User: How does this 73-residue minibinder sit on its target, a Burkholderiales protein containing a toxin co-regulated pilus biosynthesis protein Q C-terminal domain?

Target: MKVKTSILVLCFLLPLTSSAEDRFSRIVEEGGEPTVTKGGYLVNQKRVAVQKELSKRPPSGDELGVKLPAGATLMLEETSRQIAQYHPVWRIYQYKVTLSRTALIEFFQAQGLMYDVHKANLSFGNSQGDFIDGLSGDDRHHIRIWRKPL

Starting binder: MSHQEFLKKVEKVLKENFEVVGVFIFPDGTAIAHFNYRGRVFVLRVSKNGKLKVEPEEGAEVVLELIEELLAQ

A model of the two together, with the target as the first chain:
Amino acid sequence: MKVKTSILVLCFLLPLTSSAEDRFSRIVEEGGEPTVTKGGYLVNQKRVAVQKELSKRPPSGDELGVKLPAGATLMLEETSRQIAQYHPVWRIYQYKVTLSRTALIEFFQAQGLMYDVHKANLSFGNSQGDFIDGLSGDDRHHIRIWRKPL
Amino acid sequence: MSHQEFLKKVEKVLKENFEVVGVFIFPDGTAIAHFNYRGRVFVLRVSKNGKLKVEPEEGAEVVLELIEELLAQ
């Protein structure tokens, strides 16, 4: 009886605490894996593995799904951190770019991406779900290419 | 409600309740929106017939239910 009462109370409380935010919180807990490093700090082992792989072989054009602008340089640490952070949902490849804002817009529009004119930051998309965002400024001048994992 | 009015309502709901990263309305009547919900970016696809689909699949059911509830208001 007491055990059955305790079980019923627990079952009854579970639906009361279940919400869109609670259900979603379980999903977001699956960003990067905790690790232990020298000095006791946790290091995301997935981040390290991704960085090692990318340093050996940068992403191909097929993996990116778009052509890169001339002078684009892979930001290895930022890319590795973001891939680990958004695993298994997104792979984000971040590139330092040298083209002006206007030239970047023209470059991606020529590839069939639509530019969202209502955003201060760069934002491009197409009907296939390809997505590119970025910053265009003196100190922070980059794009991020968002890909679904294979 | 017309499809264009529906797309405007969808865009309004997203901008009022989520951090919208990009909205793209295409000539064929389809639309795609990229938005943040609690630190994770999702994609909403709107078909020509007004059907909604959220990607990626992890968490999509929760996000879609929320969007549909907001649209029903």

Reply: Every structure and binding outcome here is computed, and none is measured. The binder's first strand makes backbone hydrogen bonds to target D116, K119 and S123, and its third strand makes one to target W90. Its following loop and last helix lie toward the target's W90 region and N-terminal helix, respectively. Each design is compared with the parent, the best so far.

User: Binder F42 rests against target F24. True or false: F42->L weakens predicted binding.

Reply: False; it barely shifts, and the parent stays. L42 has no steady target contact, and binder V62 loses target A20 and R23, suggesting these contacts contribute little.

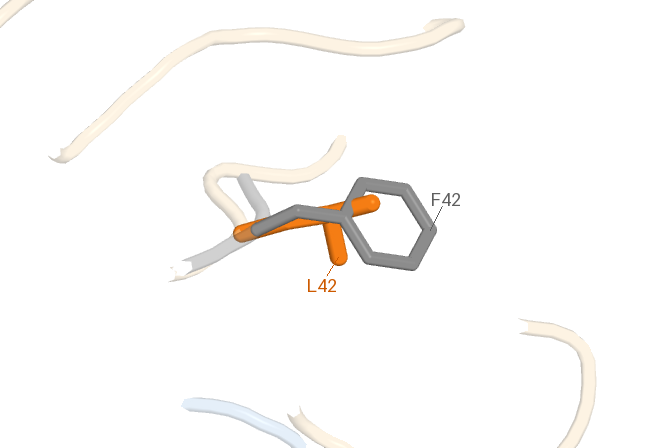
F42->L with the old binder laid onto the new pose, old side chain gray and new orange; target residues, blue in close-ups, are too distant to appear. In every panel, a dashed line is a polar contact in that particular model; the text follows the consensus of the predictions, so the two can differ.

User: Binder R45 hydrogen-bonds to the backbone of target S127 and Q128, while E61 has no steady partner. Would skipping R45->H with E61->Y mean missing a better binder?

Reply: No, predicted binding declines. The design has no reliable placement, and neither mutation can be singled out.

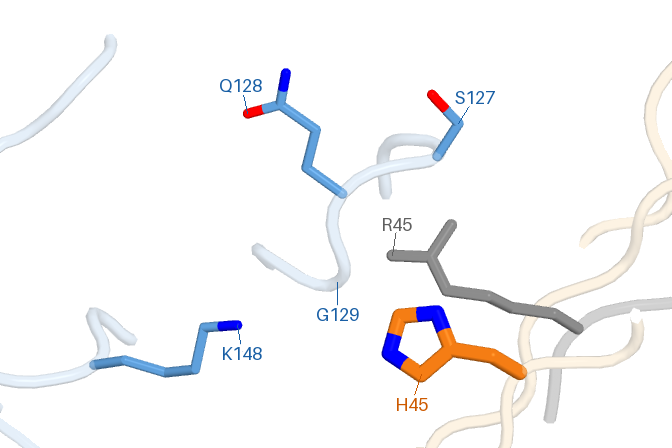
R45->H beside target S127, Q128, G129 and K148.

User: Binder F24 lies across target M114, D116, S123, F124, G125 and F131, and binder F42 meets the target's F24. Does F24->M with F42->W help or hurt?

Reply: It hurts badly in the prediction, leaving the pose uncertain. Flexible methionine may cover that broad patch less well than a flat ring, though the bulky tryptophan could also be responsible.

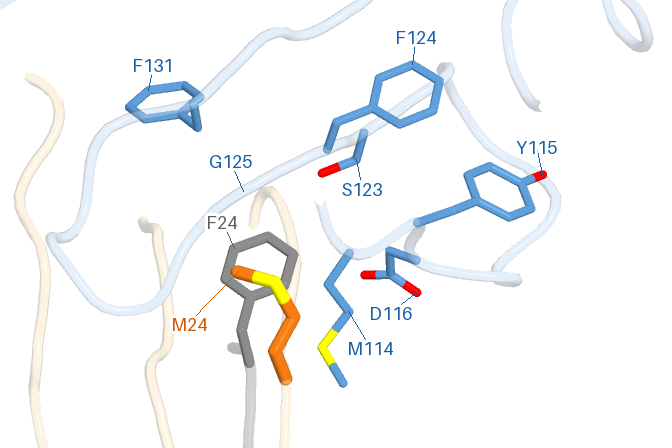
F24->M by target M114, D116, S123 and F131.

User: Binder V23 bonds through its backbone to target D116, F24 covers that same patch, and I25 grazes target M114. Tell me plainly whether V23->N, F24->D and I25->H help or harm.

Reply: They are predicted to harm greatly, and no dependable pose emerges. A carboxylate near target D116 and nonpolar side chains is plausibly unwelcome, but the whole stretch turns polar at once.

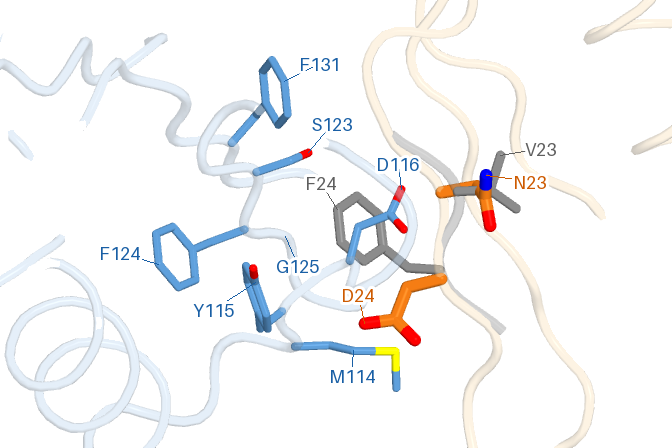
F24->D and V23->N laid onto the earlier pose, near target M114, D116 and F131.

User: Binder K15 and D28 lack steady contacts, and E58 brushes target I27. Would K15->Y, D28->N and E58->K hurt binding?

Reply: No, they should help, and this becomes the parent. Y15 hydrogen-bonds to target D116 and leans on K119, K58 meets target G31, and N28 stays free. Binder R40 also gains a salt bridge to target E33. The added contacts may explain the gain, but the credit is shared.

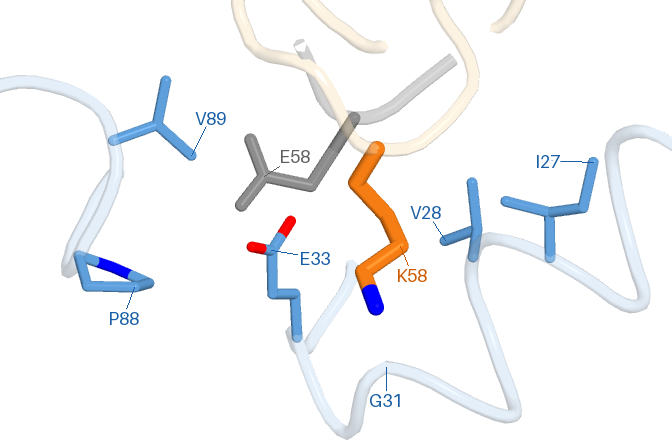
E58->K near target I27, G31 and E33.

User: Binder R38 engages target E21, F24 and S25, and R45 bonds to the backbone of target S127. True or false: R38->Q with R45->F weakens predicted binding.

Reply: True, and the placement becomes uncertain. Losing R38's salt bridge to E21 could matter, as could a ring at 45; the effects cannot be separated.

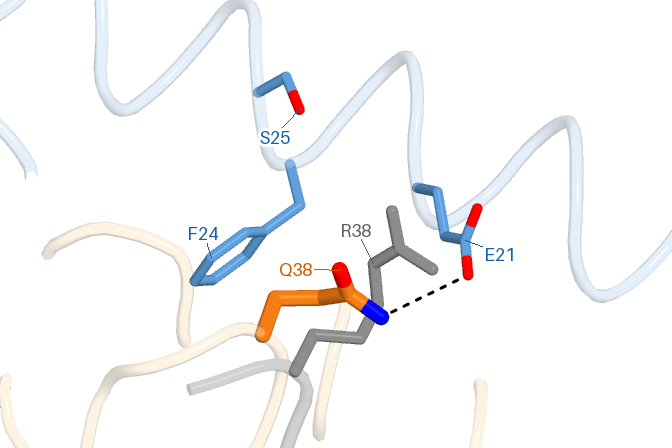
R38->Q beside target E21, F24 and S25.

User: Binder E55 forms a salt bridge with target K148. Would leaving out E55->W cost me a better binder?

Reply: No, binding is expected to decline. W55 lies against K148, and binder I32 gains target G129, but that packing apparently cannot replace an opposite charge beside the lysine.

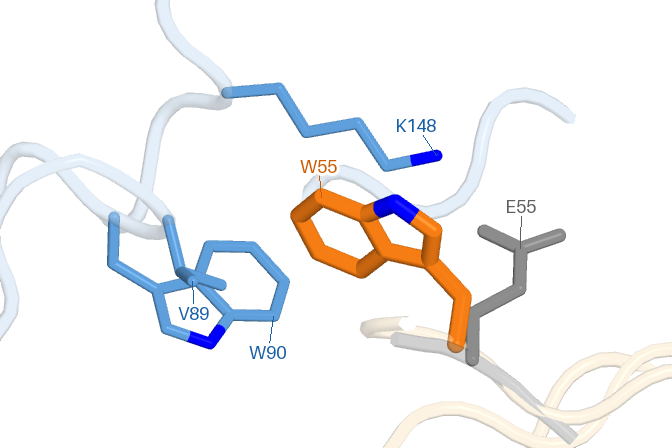
E55->W with target V89, W90 and K148.

User: Binder V21 touches target F131 and bonds through its backbone to S123. Does V21->F help or hurt?

Reply: It helps greatly in the prediction and is carried forward. F21 keeps both contacts and reaches target W146. Binder F24 gains target Y115 and V41 gains Y86, while Y15 and V20 lose K119. The ring probably fills an aromatic corner that valine leaves partly empty.

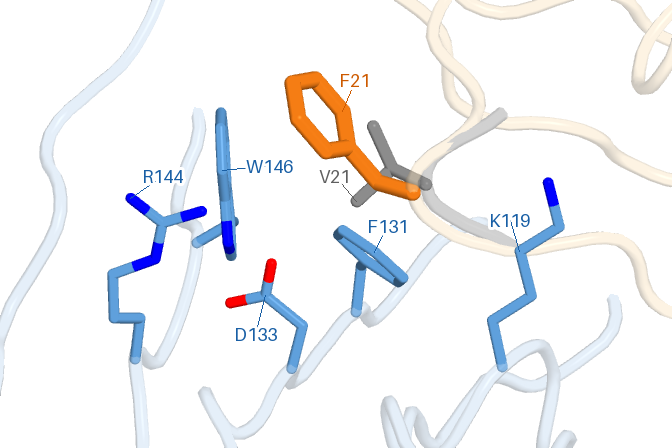
V21->F among target F131, D133, R144 and W146.

User: Binder V43 sits against target W90. Plainly, does V43->W help or harm?

Reply: It harms predicted binding. W43 keeps W90 and adds target K148, so the contacts alone don't explain the decline. The space may be too tight for an indole.

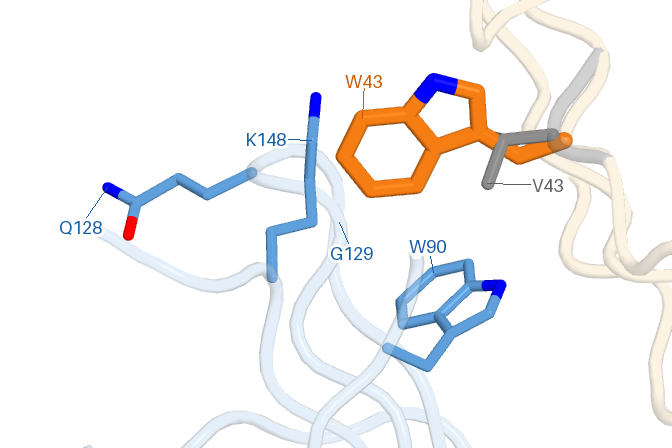
V43->W near target W90, Q128, G129 and K148.

User: Binder Y15 meets target D116 and H118. G22 skims target D116, S123 and F131, and I25 skims M114. Would Y15->L, G22->V and I25->F hurt?

Reply: Yes, they are predicted to hurt severely, with no trustworthy pose. Leucine cannot hydrogen-bond to D116, and valine may crowd the spot glycine occupies, but neither is tested alone.

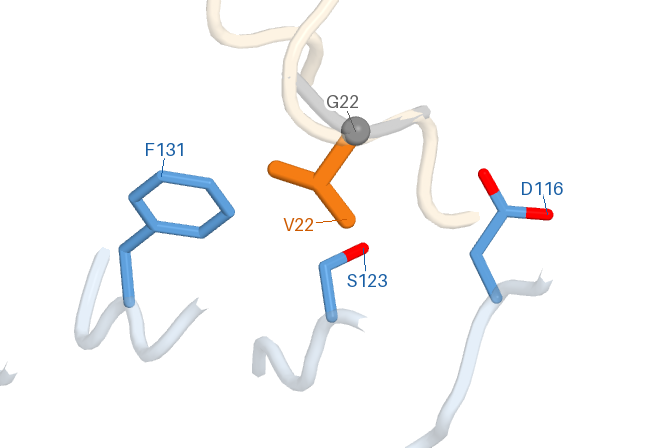
G22->V laid onto the earlier pose, by target D116, S123 and F131.

User: Binder Y37 leans on target F24. True or false: Y37->W weakens predicted binding.

Reply: False; it scarcely moves, so Y37 stays. W37 touches the same residue, and the larger ring seems to add nothing.

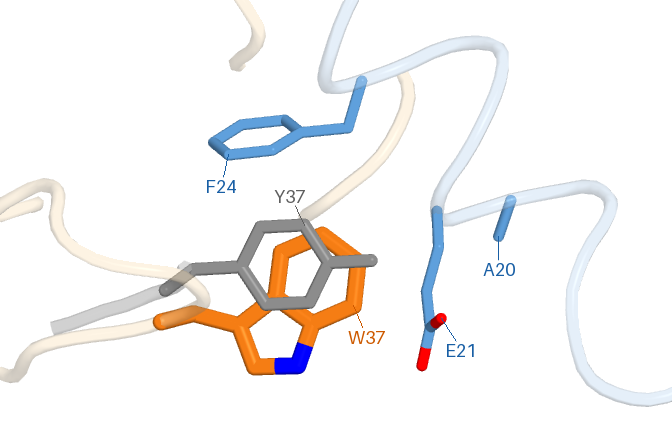
Y37->W near target A20, E21 and F24.

User: Binder Y15 hydrogen-bonds to target D116 and touches H118, while K58 now rests on target I27. If I drop Y15->R with K58->E, do I miss a better binder?

Reply: Yes, keep it; predicted binding improves, giving a new parent. R15 forms a salt bridge with D116 and retains H118. E58 only brushes target I27 and V28, and binder R40 loses target E33. The new charge pair is a likely contributor, though the mutations arrive together.

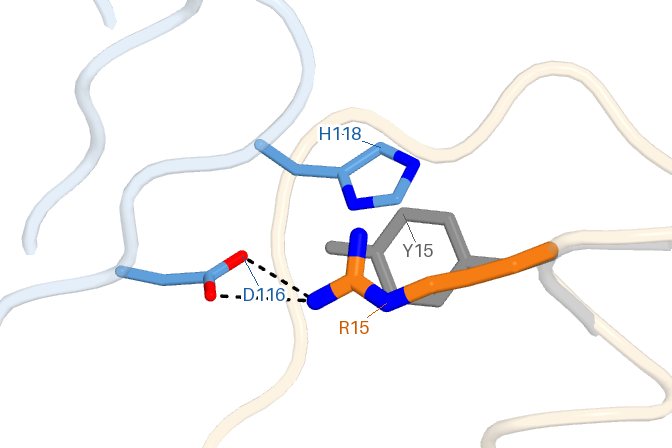
Y15->R beside target D116 and H118.

User: Binder V43 contacts target W90, and N49 has no steady partner. Does V43->T with N49->K help or hurt?

Reply: It helps in the prediction, and both are kept. T43 just grazes target W90 and K148, and K49 stays free. Binder H34 gains target G129, while binder F24 loses F131. These shifts offer no clear explanation.

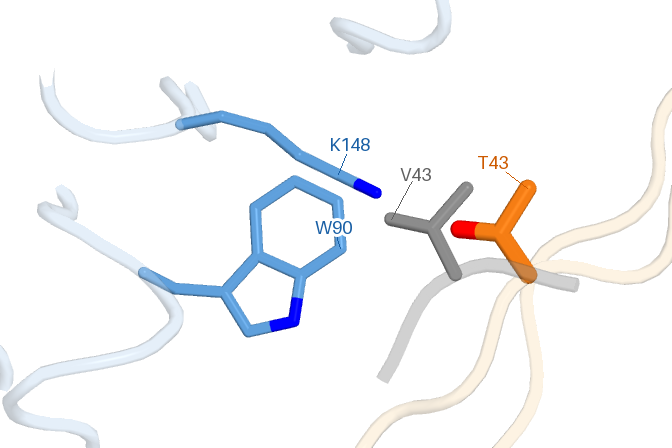
V43->T with target W90 and K148.

User: Binder R15 pairs with target D116, V23 bonds to it through the backbone, and T43 grazes target W90 and K148. Tell me whether R15->L, V23->H and T43->Y help or harm.

Reply: They harm predicted binding considerably. L15 keeps only target H118, H23 hydrogen-bonds to D116, and Y43 presses on W90. Binder F21 loses its backbone bond to target S123. The missing salt bridge and added bulk at 43 are both plausible causes.

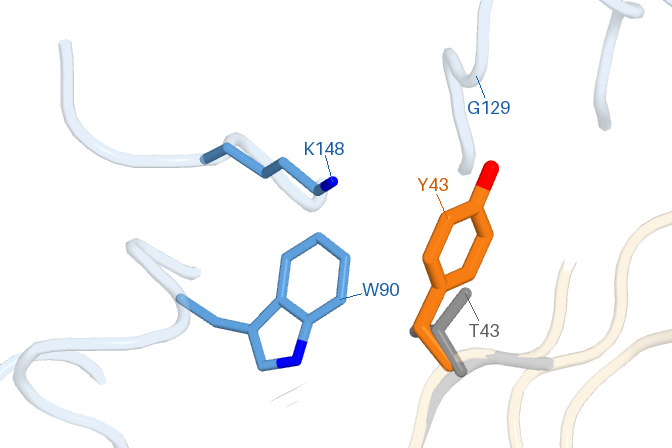
T43->Y with the old binder laid onto the new pose, near target W90, G129 and K148.

User: Binder F21 contacts target S123 and F131, G22 skims D116 and S123, and H34 touches G129 and F131. Would F21->V, G22->A and H34->F hurt?

Reply: Yes, a large loss is predicted. All three new residues touch target F131, and F34 reaches W90, but the backbone bonds from binder 21 to S123 and V23 to D116 disappear. The strand may be displaced, and undoing the favorable F21 probably contributes.

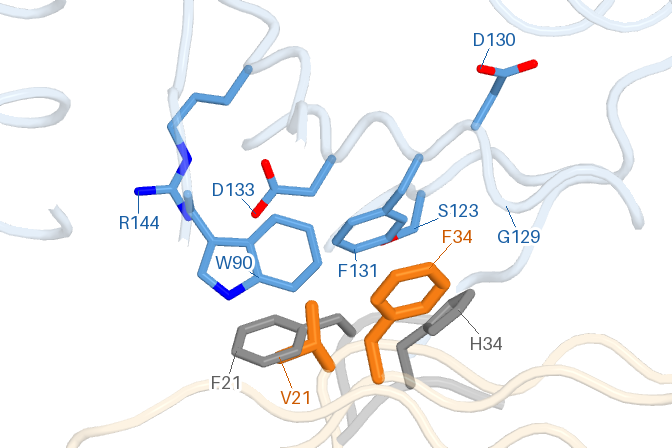
F21->V and H34->F around target W90, S123 and F131.

User: Binder R15 and E55 form salt bridges with target D116 and K148, and V20 brushes target N121. True or false: R15->W, V20->I and E55->I weaken predicted binding.

Reply: True, by a wide margin. W15 lies on target K119, I20 makes a backbone bond to it, and I55 hardly reaches K148. Losing both charge pairs likely outweighs the new contacts.

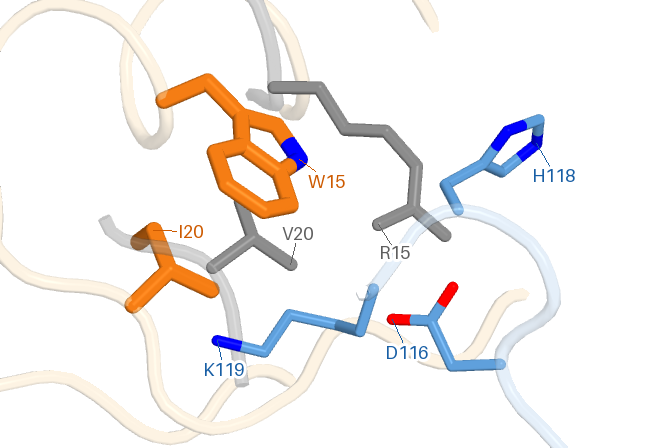
R15->W and V20->I by target D116, H118 and K119.

User: Binder F26 covers target M114, N126 and S127, R45 bonds to the backbone of S127 and Q128, and E55 pairs with K148. Would dropping F26->M, R45->E and E55->D lose a better binder?

Reply: No, it is predicted to bind about the same, and the parent stays. M26 keeps those partners, E45 has none, and D55 only skims K148, while binder R38 gains a salt bridge to target E21. Barring compensation, R45's bonds look dispensable, and a nearby acid at 55 may suffice.

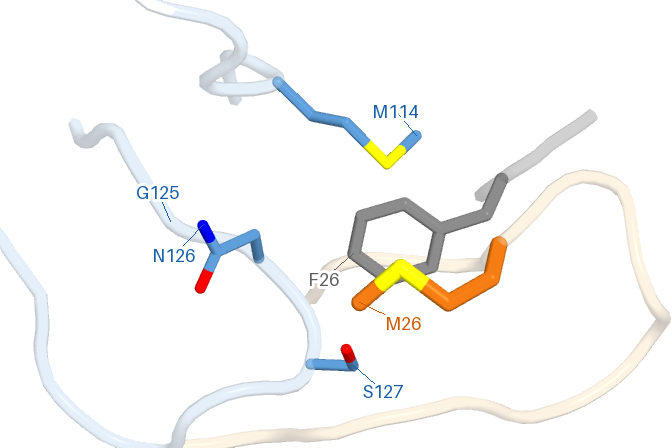
F26->M beside target M114, G125, N126 and S127.

User: Binder R40 just brushes target F24. Does R40->E help or hurt?

Reply: Neither, in the prediction, so R40 stays. E40 has no steady contact and binder R38 loses target F24, suggesting this edge is tolerant.

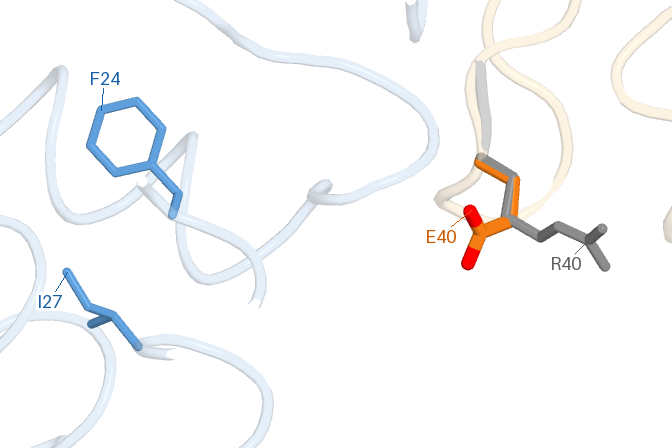
R40->E near target F24 and I27.

User: Which design comes out best, and what does this target want?

Reply: The best carries K15->R, V21->F, D28->N, V43->T and N49->K, with position 58 back to glutamate. It has a confidently modelled interface and is predicted to bind far better than the start.

Final binder: MSHQEFLKKVEKVLRENFEVFGVFIFPNGTAIAHFNYRGRVFTLRVSKKGKLKVEPEEGAEVVLELIEELLAQ

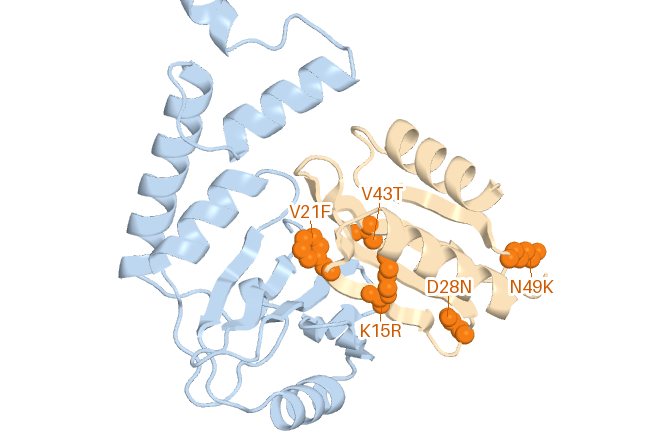
The final complex, target pale blue and binder pale orange, with side chains that differ from the start as orange spheres.

The predictions favor a first strand held by backbone bonds from binder 21 and 23 to target S123 and D116. Phenylalanine at 21, against target F131, is the clearest single gain. Binder F24 covers target M114, Y115 and the S123 to G125 stretch, while V41 anchors the third strand at target Y86, W90 and W146.

Around this core, they favor arginine at binder 15 for target D116, an acid at 55 for target K148, and a small residue such as threonine at 43. Binder 26 appears to accept methionine, and 37, 40 and 42 tolerate the changes tried.

They disfavor large rings at 43 and hydrophobic replacements for the charges at 15 and 55. Designs that enlarge binder G22 or replace V23 or F24 also fare much worse, though always alongside other mutations.